# Designing a nanobody against a DUF4760 domain protein

The target is a DUF4760 domain-containing protein from Bacillota.

Target sequence: MSLKEKIEIGTSVISMLSIFFGMWFGFYQIKSTLLEQRFSNRLELADDLMSKYISLSEYASKAAFYLVADANDQAKNFKEYSGCVKKHMEELEKIKSKIAAYGSAELVSLFFDSYNDIQLKIQTRRIDFASCRNYFHSMPLIASCIKYDLTGEEVNPSIFYNSFMKELKKLEEAKGMEKFHETMIITNNKLVKKYNLSNKFIWKEVKE

Starting nanobody, numbered sequentially along the chain: EVQLVESGGGLVQAGGSLRLSCVASGITLSSLGAAWYRQPPGNERDWVATIVFDFTFYADSVKGRFTVSRDNAKNTLYLQMNSLEPEDTATYYCWDPLAGIWGQGTLVTVSS

The predicted pose of the binder on its target:
Amino acid sequence: MSLKEKIEIGTSVISMLSIFFGMWFGFYQIKSTLLEQRFSNRLELADDLMSKYISLSEYASKAAFYLVADANDQAKNFKEYSGCVKKHMEELEKIKSKIAAYGSAELVSLFFDSYNDIQLKIQTRRIDFASCRNYFHSMPLIASCIKYDLTGEEVNPSIFYNSFMKELKKLEEAKGMEKFHETMIITNNKLVKKYNLSNKFIWKEVKE
Amino acid sequence: EVQLVESGGGLVQAGGSLRLSCVASGITLSSLGAAWYRQPPGNERDWVATIVFDFTFYADSVKGRFTVSRDNAKNTLYLQMNSLEPEDTATYYCWDPLAGIWGQGTLVTVSS
Repeated sequence: MSLKEKIEIGTSVISMLSIFFGMWFGFYQIKSTLLEQRFSNRLELADDLMSKYISLSEYASKAAFYLVADANDQAKNFKEYSGCVKKHMEELEKIKSKIAAYGSAELVSLFFDSYNDIQLKIQTRRIDFASCRNYFHSMPLIASCIKYDLTGEEVNPSIFYNSFMKELKKLEEAKGMEKFHETMIITNNKLVKKYNLSNKFIWKEVKE
Repeated sequence: EVQLVESGGGLVQAGGSLRLSCVASGITLSSLGAAWYRQPPGNERDWVATIVFDFTFYADSVKGRFTVSRDNAKNTLYLQMNSLEPEDTATYYCWDPLAGIWGQGTLVTVSS
């Protein structure tokens, strides 16, 4: 094989390697850019979804408070109750499609079992206090599931209850309401087992 | 067609009693806050009473005299009015929060 033939083969090989390297580097750049966009979009979704779920949880807490409060001003209590229910329903409708699209199987099952049950009872006008109570008792656990699905952090449901449902805590001092908190803990722990959720979501009573 | 129809109004002497009924058709009455309002002659509508599940709410002017109730089997909202006063004279309306509709009203007149 002549020196000229060896140089021509070597030049062709270098050219092909340069093309393959260029393509590999281009794939690497595209893949890196797409990964950064997906991470940024996921953080924005996490913030939006958590913000909306906190908001609807606060409205639910206030609605329940005004419903059962022993009030000297029942006109105000009914007006506040009605406003909170309306705003709760508005926020709930905003988040359900996002949970369906992005939630884990456990979150989707937990959320939509609760959502579909309460919606059916509203639509058939068979809603009662027990149904609303069960719906409210699942809300701190759903918040924990949302946080876990979107961030990987395992936050105990008690933190969401204590932070965003404070109006219900005020009711626990009222006569006949002492067991509301205990019933919420029992319901939470039953749901953790039912949906095979993290043991870190087991709500333990805080000794005082 | 969704309708609320009030009945049971009329003329009654002070201290007397009346029972108003509101029958819903085309919709089952909501447990979330079906309500009674009243409009005195020449005045705005005032809230009277609401029932949410088994919880009842009353305007101060009617507490202890009026009782709101619901019969789910009859799809009917009731207002039992006792110890009626001339100030209770008004057209009484039924309201359903989910349908966002009013009834046509039933006139109550309380004479001295």

All structures and binding effects described here come from computation rather than measurement.

## CDR2 beside the target's Gln74

The first mutant is Y58L, which is predicted to help binding. Binder Tyr58, in CDR2, hydrogen bonds to target Gln74 through its backbone, and leucine keeps that bond. A main-chain bond has no need of the phenol ring, so it makes sense that the change is tolerated, but the contacts do not explain the gain. This mutant becomes the template, the best design so far and the one on which further changes are made.

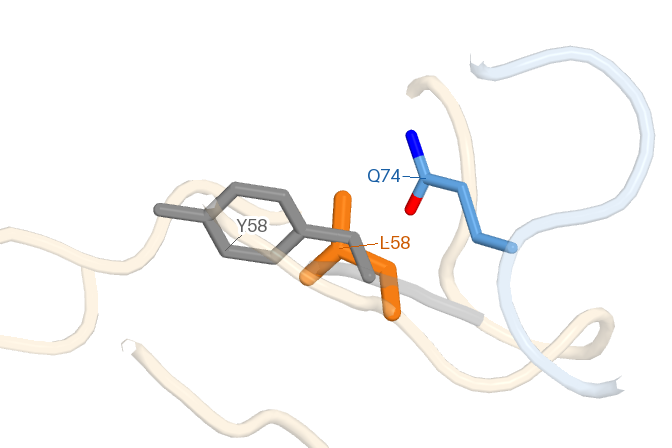
Y58L beside target Gln74, with the old side chain in gray, the new one in orange and target residues in blue. Throughout, dashed lines are the polar contacts of just the one model drawn; only those that persist from model to model count as bonds in the text.

## The loops facing the target's Ile122 and Ile127

For the L32T+D96Y mutant, predicted affinity declines sharply. In the template, binder Leu32 in CDR1 rests against target Ile122 and Ile127, while binder Asp96 in CDR3 forms a salt bridge with target Arg125. Threonine is shorter and more polar than leucine, and tyrosine has no charge to offer the arginine. The mutant cannot be placed reliably on the target, and either change could be responsible. The template stays as it is.

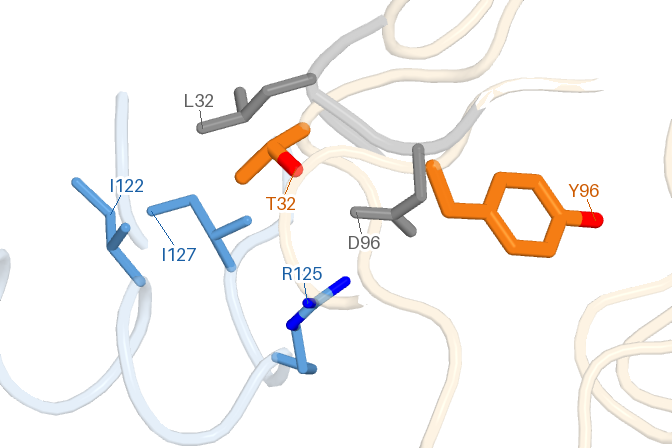
L32T+D96Y laid onto the template's pose, with target Ile122, Arg125 and Ile127.

What F53R+L58Q does to modelled binding is weaken it greatly. Binder Phe53 in CDR2 lies against target Ile127, Asp128, Phe129 and Cys132, a mostly nonpolar group. Arginine could in principle pair with the aspartate, yet no convincing complex emerges. Glutamine at binder position 58 still has the backbone to bond with target Gln74, so I suspect the lost ring, though the pair does not separate the two effects. Neither change is kept.

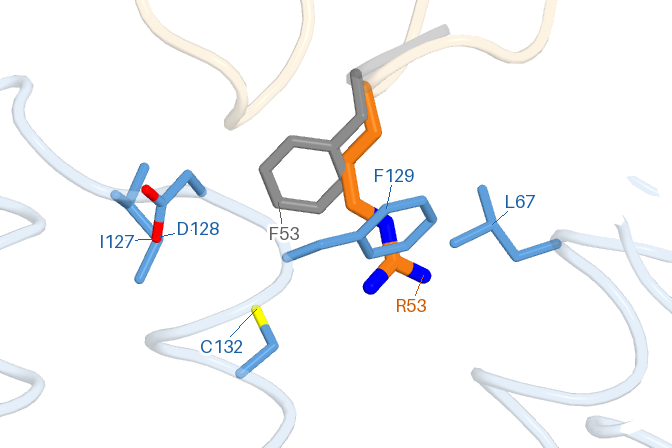
F53R laid onto the template's pose, among target Leu67, Ile127, Asp128, Phe129 and Cys132.

With L32P+L58Q, binding is expected to fall far below that of the template, and the binding mode becomes uncertain. Proline cannot reach out as binder Leu32 does toward target Ile122 and Ile127. It also removes a backbone NH and restricts the shape of CDR1. That is a plausible cause, but glutamine again replaces binder Leu58 beside target Gln74 and may contribute. Both changes are dropped.

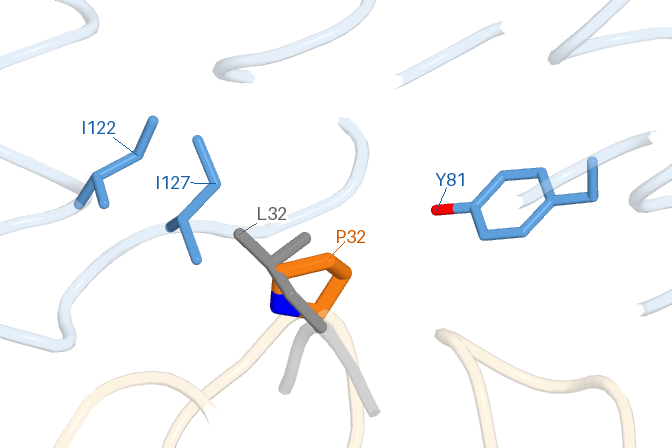
L32P laid onto the template's pose, near target Tyr81, Ile122 and Ile127.

Next comes L32K on its own, which hurts predicted binding badly. The packing of binder Leu32 on target Ile122 and Ile127 gives way to a model with no dependable placement. Lysine is long enough, but it brings a charged tip to a greasy surface, where shedding water is probably costly. This mutant is discarded, and it shows that a change at position 32 alone can undo the modelled complex.

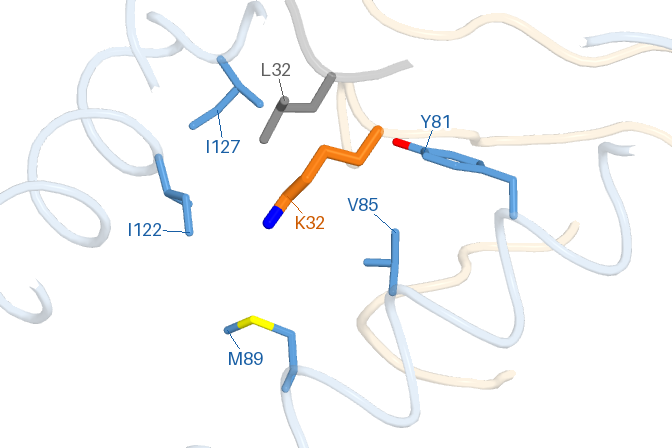
L32K with target Tyr81, Val85, Met89, Ile122 and Ile127.

## The rim at the target's Arg125 and Asp128

For the A99S mutant, computed affinity holds steady. Binder Ala99 in CDR3 only grazes target Arg125, and serine does the same, so the added hydroxyl seems to find little to do. Elsewhere, binder Asp60 comes close to the like charge of target Asp73, with no evident net cost. The template keeps its alanine.

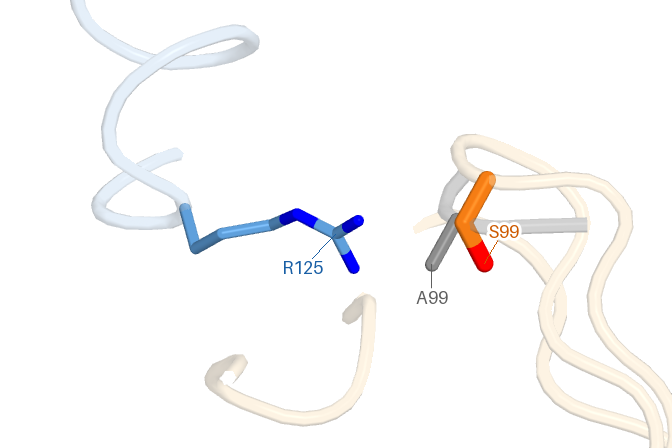
A99S next to target Arg125.

The predicted effect of S31E+T50S is to strengthen binding. Binder Ser31 in CDR1 just brushes target Ile127, whereas the longer glutamate packs against target Asp128. Two acids are not natural partners, so any benefit there presumably comes from added contact rather than charge. In CDR2, binder position 50 loses a methyl group but stays against target Phe78.

Binder Phe55 also trades target Phe129 for Ala174, and binder Asp60 again approaches target Asp73. The gain cannot be assigned to either change, and both join Leu58 in the new template.

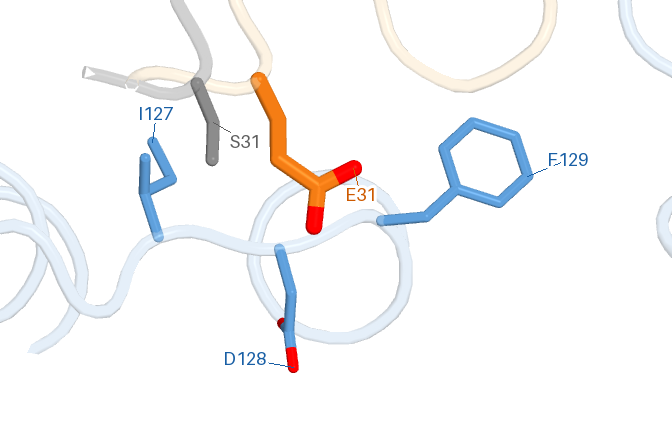
S31E near target Ile127, Asp128 and Phe129.

## The helical face around the target's Leu67 and Phe78

Once L32M+V52L is introduced, binding is expected to drop steeply relative to the template. Binder Leu32 sits on target Ile127 at this stage, and binder Val52 in CDR2 sits against target Leu67 and Tyr81. Both replacements are hydrophobic, yet the mutant has no well-defined position on the target. Shape may matter as much as greasiness here, since methionine lacks leucine's branch and leucine needs more room than valine. The pair is not retained.

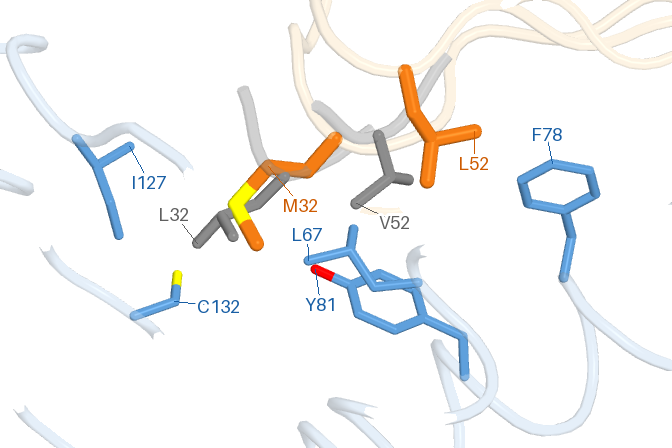
L32M+V52L with target Leu67, Phe78, Tyr81, Ile127 and Cys132.

The L32A+F55L mutant is predicted to bind far more weakly. Alanine cuts back the binder side chain that meets target Ile127. Leucine replaces the ring of binder Phe55, which covers target Leu67, Val68 and Ala174 from CDR2. Nonpolar surface is removed in two places at once, which may be why no credible complex is found. The template is unchanged.

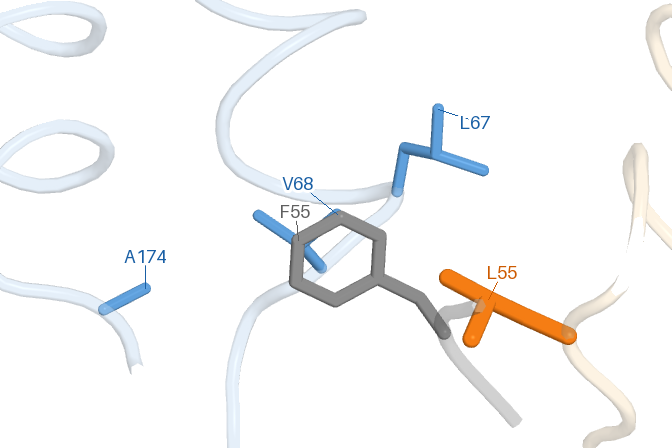
F55L with target Leu67, Val68 and Ala174.

For G33L, modelled affinity falls a long way. Binder Gly33 in CDR1 makes only glancing contact with target Phe78, which might suggest a gap to fill, but with leucine the nanobody no longer docks reliably. There may be too little room, or the loop may need a backbone conformation that glycine adopts more easily. Glycine stays.

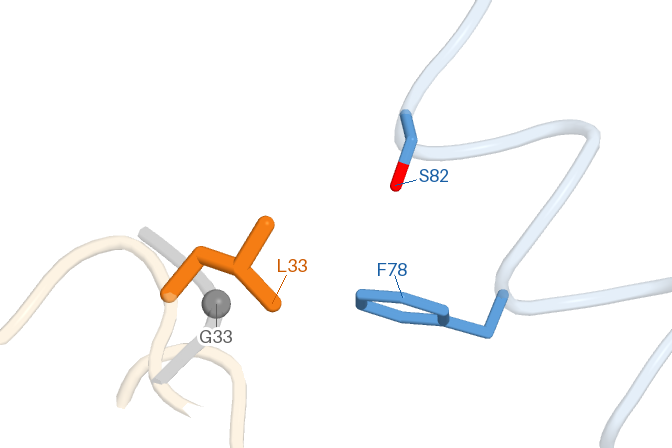
G33L laid onto the template's pose, near target Phe78 and Ser82.

What F55G does to predicted binding is weaken it severely. Glycine leaves nothing to replace the ring of binder Phe55 against target Leu67, Val68 and Ala174, and the placement becomes unreliable. Because this is a single change, it points directly to position 55. Lost hydrophobic packing is the likely reason, perhaps compounded by a floppier CDR2. The template keeps Phe55.

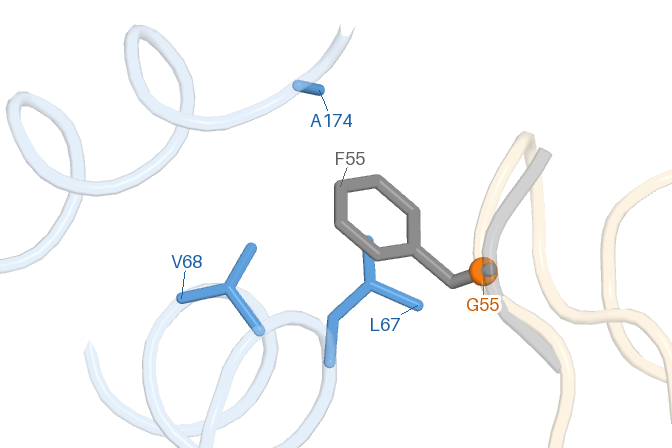
F55G laid onto the template's pose, with target Leu67, Val68 and Ala174.

## CDR3 and the helix bearing the target's Val85

With P97F+A99S, binding is expected to rise far above that of the template. Binder Pro97 has no consistent contact with the target, whereas phenylalanine reaches target Ser82 and Val85, adding a broad nonpolar face along the helix that also carries Phe78. Binder position 99 loses its faint contact with target Arg125, and binder Asp60 no longer lies close to target Asp73.

Since A99S alone was neutral on an earlier template, Phe97 is the probable source of the gain, although it is never tested by itself. Both changes are carried forward.

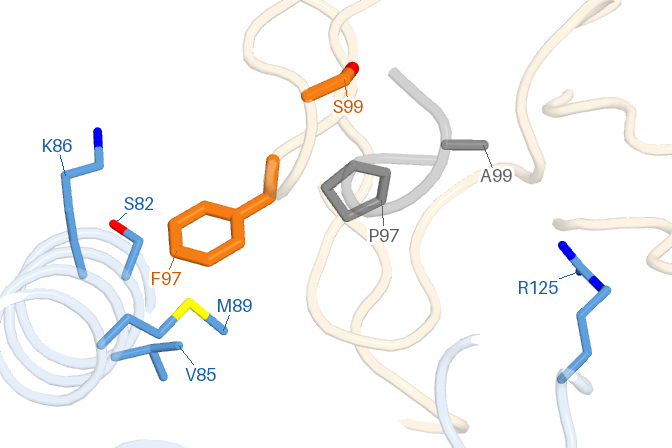
P97F+A99S with target Ser82, Val85, Lys86, Met89 and Arg125.

## CDR1 and CDR2 across the target surface

The L29I+F53V mutant is computed to hurt binding. Binder Leu29 in CDR1 has no lasting target contact, and isoleucine only skims target Arg125. Binder Phe53 packs against target Asp128 and Phe129, while the smaller valine meets Ile127 instead.

Nearby, binder Glu31 gains contact with target Arg125 and a hydrogen bond to the backbone of target Ile127, and binder Leu32 picks up target Ile122. These additions evidently do not compensate. Losing the ring's contact with target Phe129 is a reasonable explanation, though not an isolated one, and the mutant is set aside.

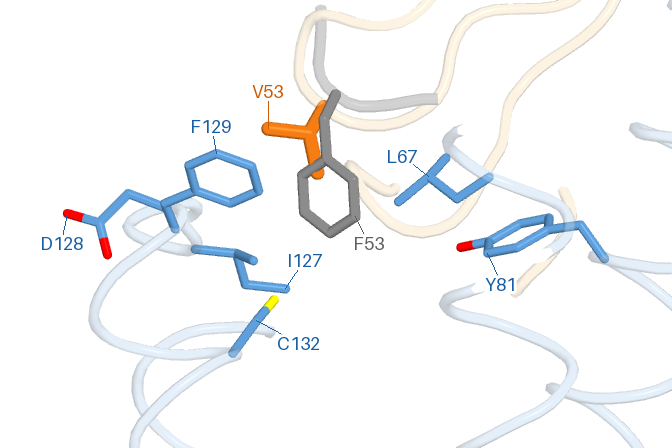
F53V with target Leu67, Tyr81, Ile127, Asp128, Phe129 and Cys132.

For L29F+S50D, predicted affinity declines drastically, and no trustworthy complex remains. Binder Ser50 lies against target Phe78, and aspartate would put a negative charge by that aromatic ring, a poor match compared with neutral serine or threonine. Binder Leu29 makes no regular target contact, but a bulkier residue could reshape CDR1. Either could account for the loss, and neither is adopted.

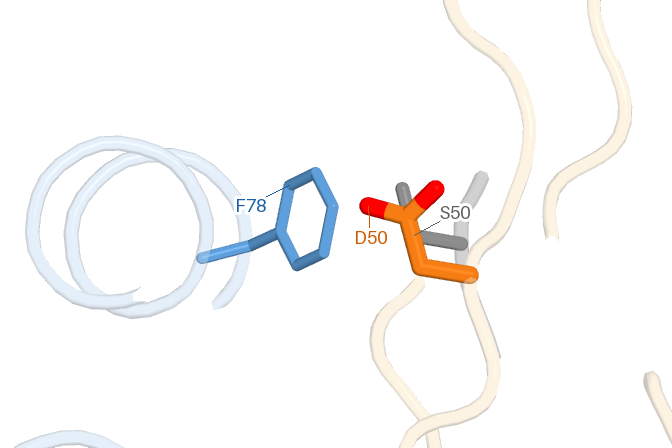
S50D beside target Phe78.

The effect of F55S+F57K on modelled binding is a large weakening. Binder Phe55 covers target Leu67 and Val68, and binder Phe57 spans target Leu67, Gln74, Asn77 and Phe78. Together the two CDR2 rings shield a hydrophobic patch, which a small polar residue and a charged one are ill suited to do. The docking becomes uncertain, as it did with F55G, so the share due to Lys57 is unknown. Both rings stay in the template.

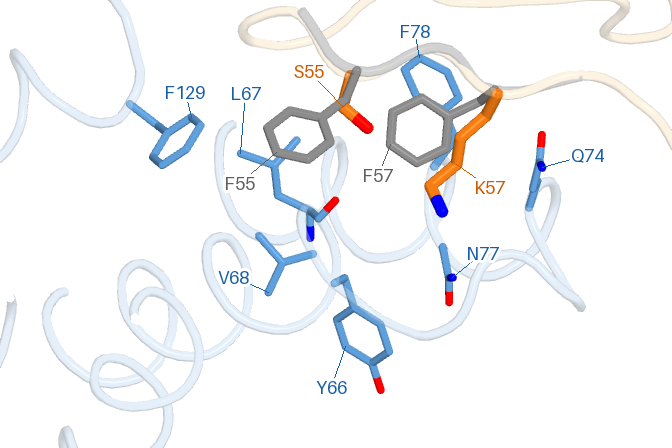
F55S+F57K laid onto the template's pose, with target Leu67, Val68, Gln74, Asn77 and Phe78 among the residues drawn.

With S50T+L58Y, which restores two starting residues, binding is expected to decrease relative to the template. Binder position 50 still touches target Phe78, and binder position 58 keeps its backbone bond to target Gln74. The one contact lost is between binder Val52 and target Phe78, perhaps because threonine's extra methyl shifts the packing. The result agrees with the earlier preference for Leu58, so it does not establish a separate benefit for Ser50. The template keeps both.

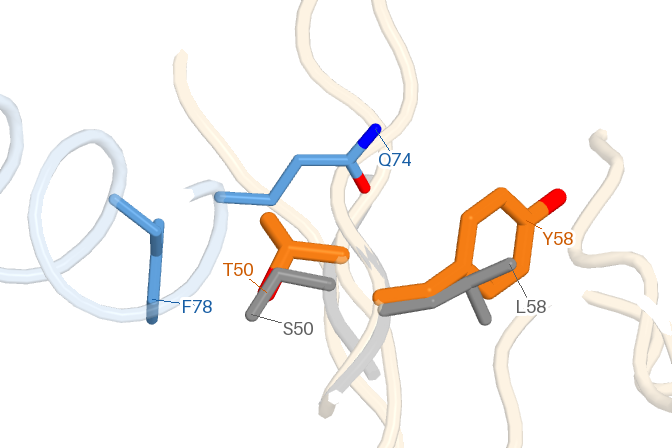
S50T+L58Y with target Gln74 and Phe78.

## What this target asks of a binder

The best design overall carries S31E+T50S+Y58L+P97F+A99S. It is predicted to bind far better than the starting nanobody, with a confidently modelled interface.

Final sequence: EVQLVESGGGLVQAGGSLRLSCVASGITLSELGAAWYRQPPGNERDWVASIVFDFTFLADSVKGRFTVSRDNAKNTLYLQMNSLEPEDTATYYCWDFLSGIWGQGTLVTVSS

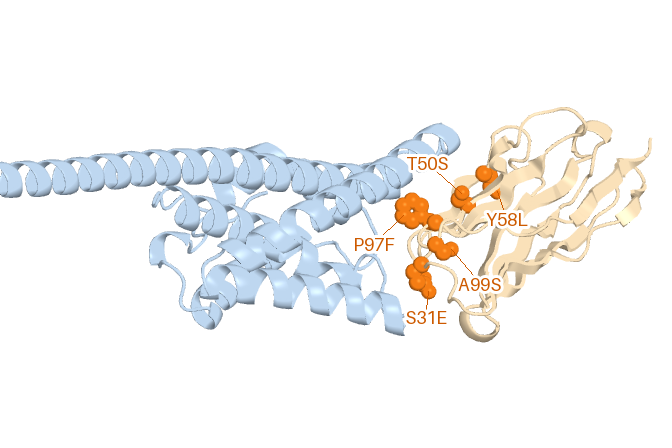
The final complex, with the target in pale blue, the binder in pale orange and the side chains that differ from the start as orange spheres.

The predictions favor a largely hydrophobic, aromatic binding surface. In CDR2, binder Phe55 and Phe57 cover the target's Leu67 region, and Phe53 meets target Asp128 and Phe129, with the most direct evidence for Phe55. Binder Trp47, Ser50, Val52 and Phe57 surround target Phe78. In CDR3, a ring at binder position 97 appears to pay off against target Ser82 and Val85, beside Leu98 on target Met89 and Ile122.

In CDR1, the models favor leucine at binder position 32, which packs on target Ile127 and finally also makes a backbone hydrogen bond to target Tyr81. Every mutant replacing it fares far worse, although only lysine was tried alone. Binder position 33 is best left as glycine, and position 50 small and neutral.

Other positions appear more forgiving. Binder position 58 binds target Gln74 through its backbone, with leucine preferred over tyrosine, while position 31 accepts glutamate and position 99 takes alanine or serine. The starting salt bridge from binder Asp96 to target Arg125 is not among the final contacts, so its importance is unsettled. Overall, the predictions argue against putting charge into the nonpolar patches, shrinking the CDR2 rings, or adding bulk beside target Phe78.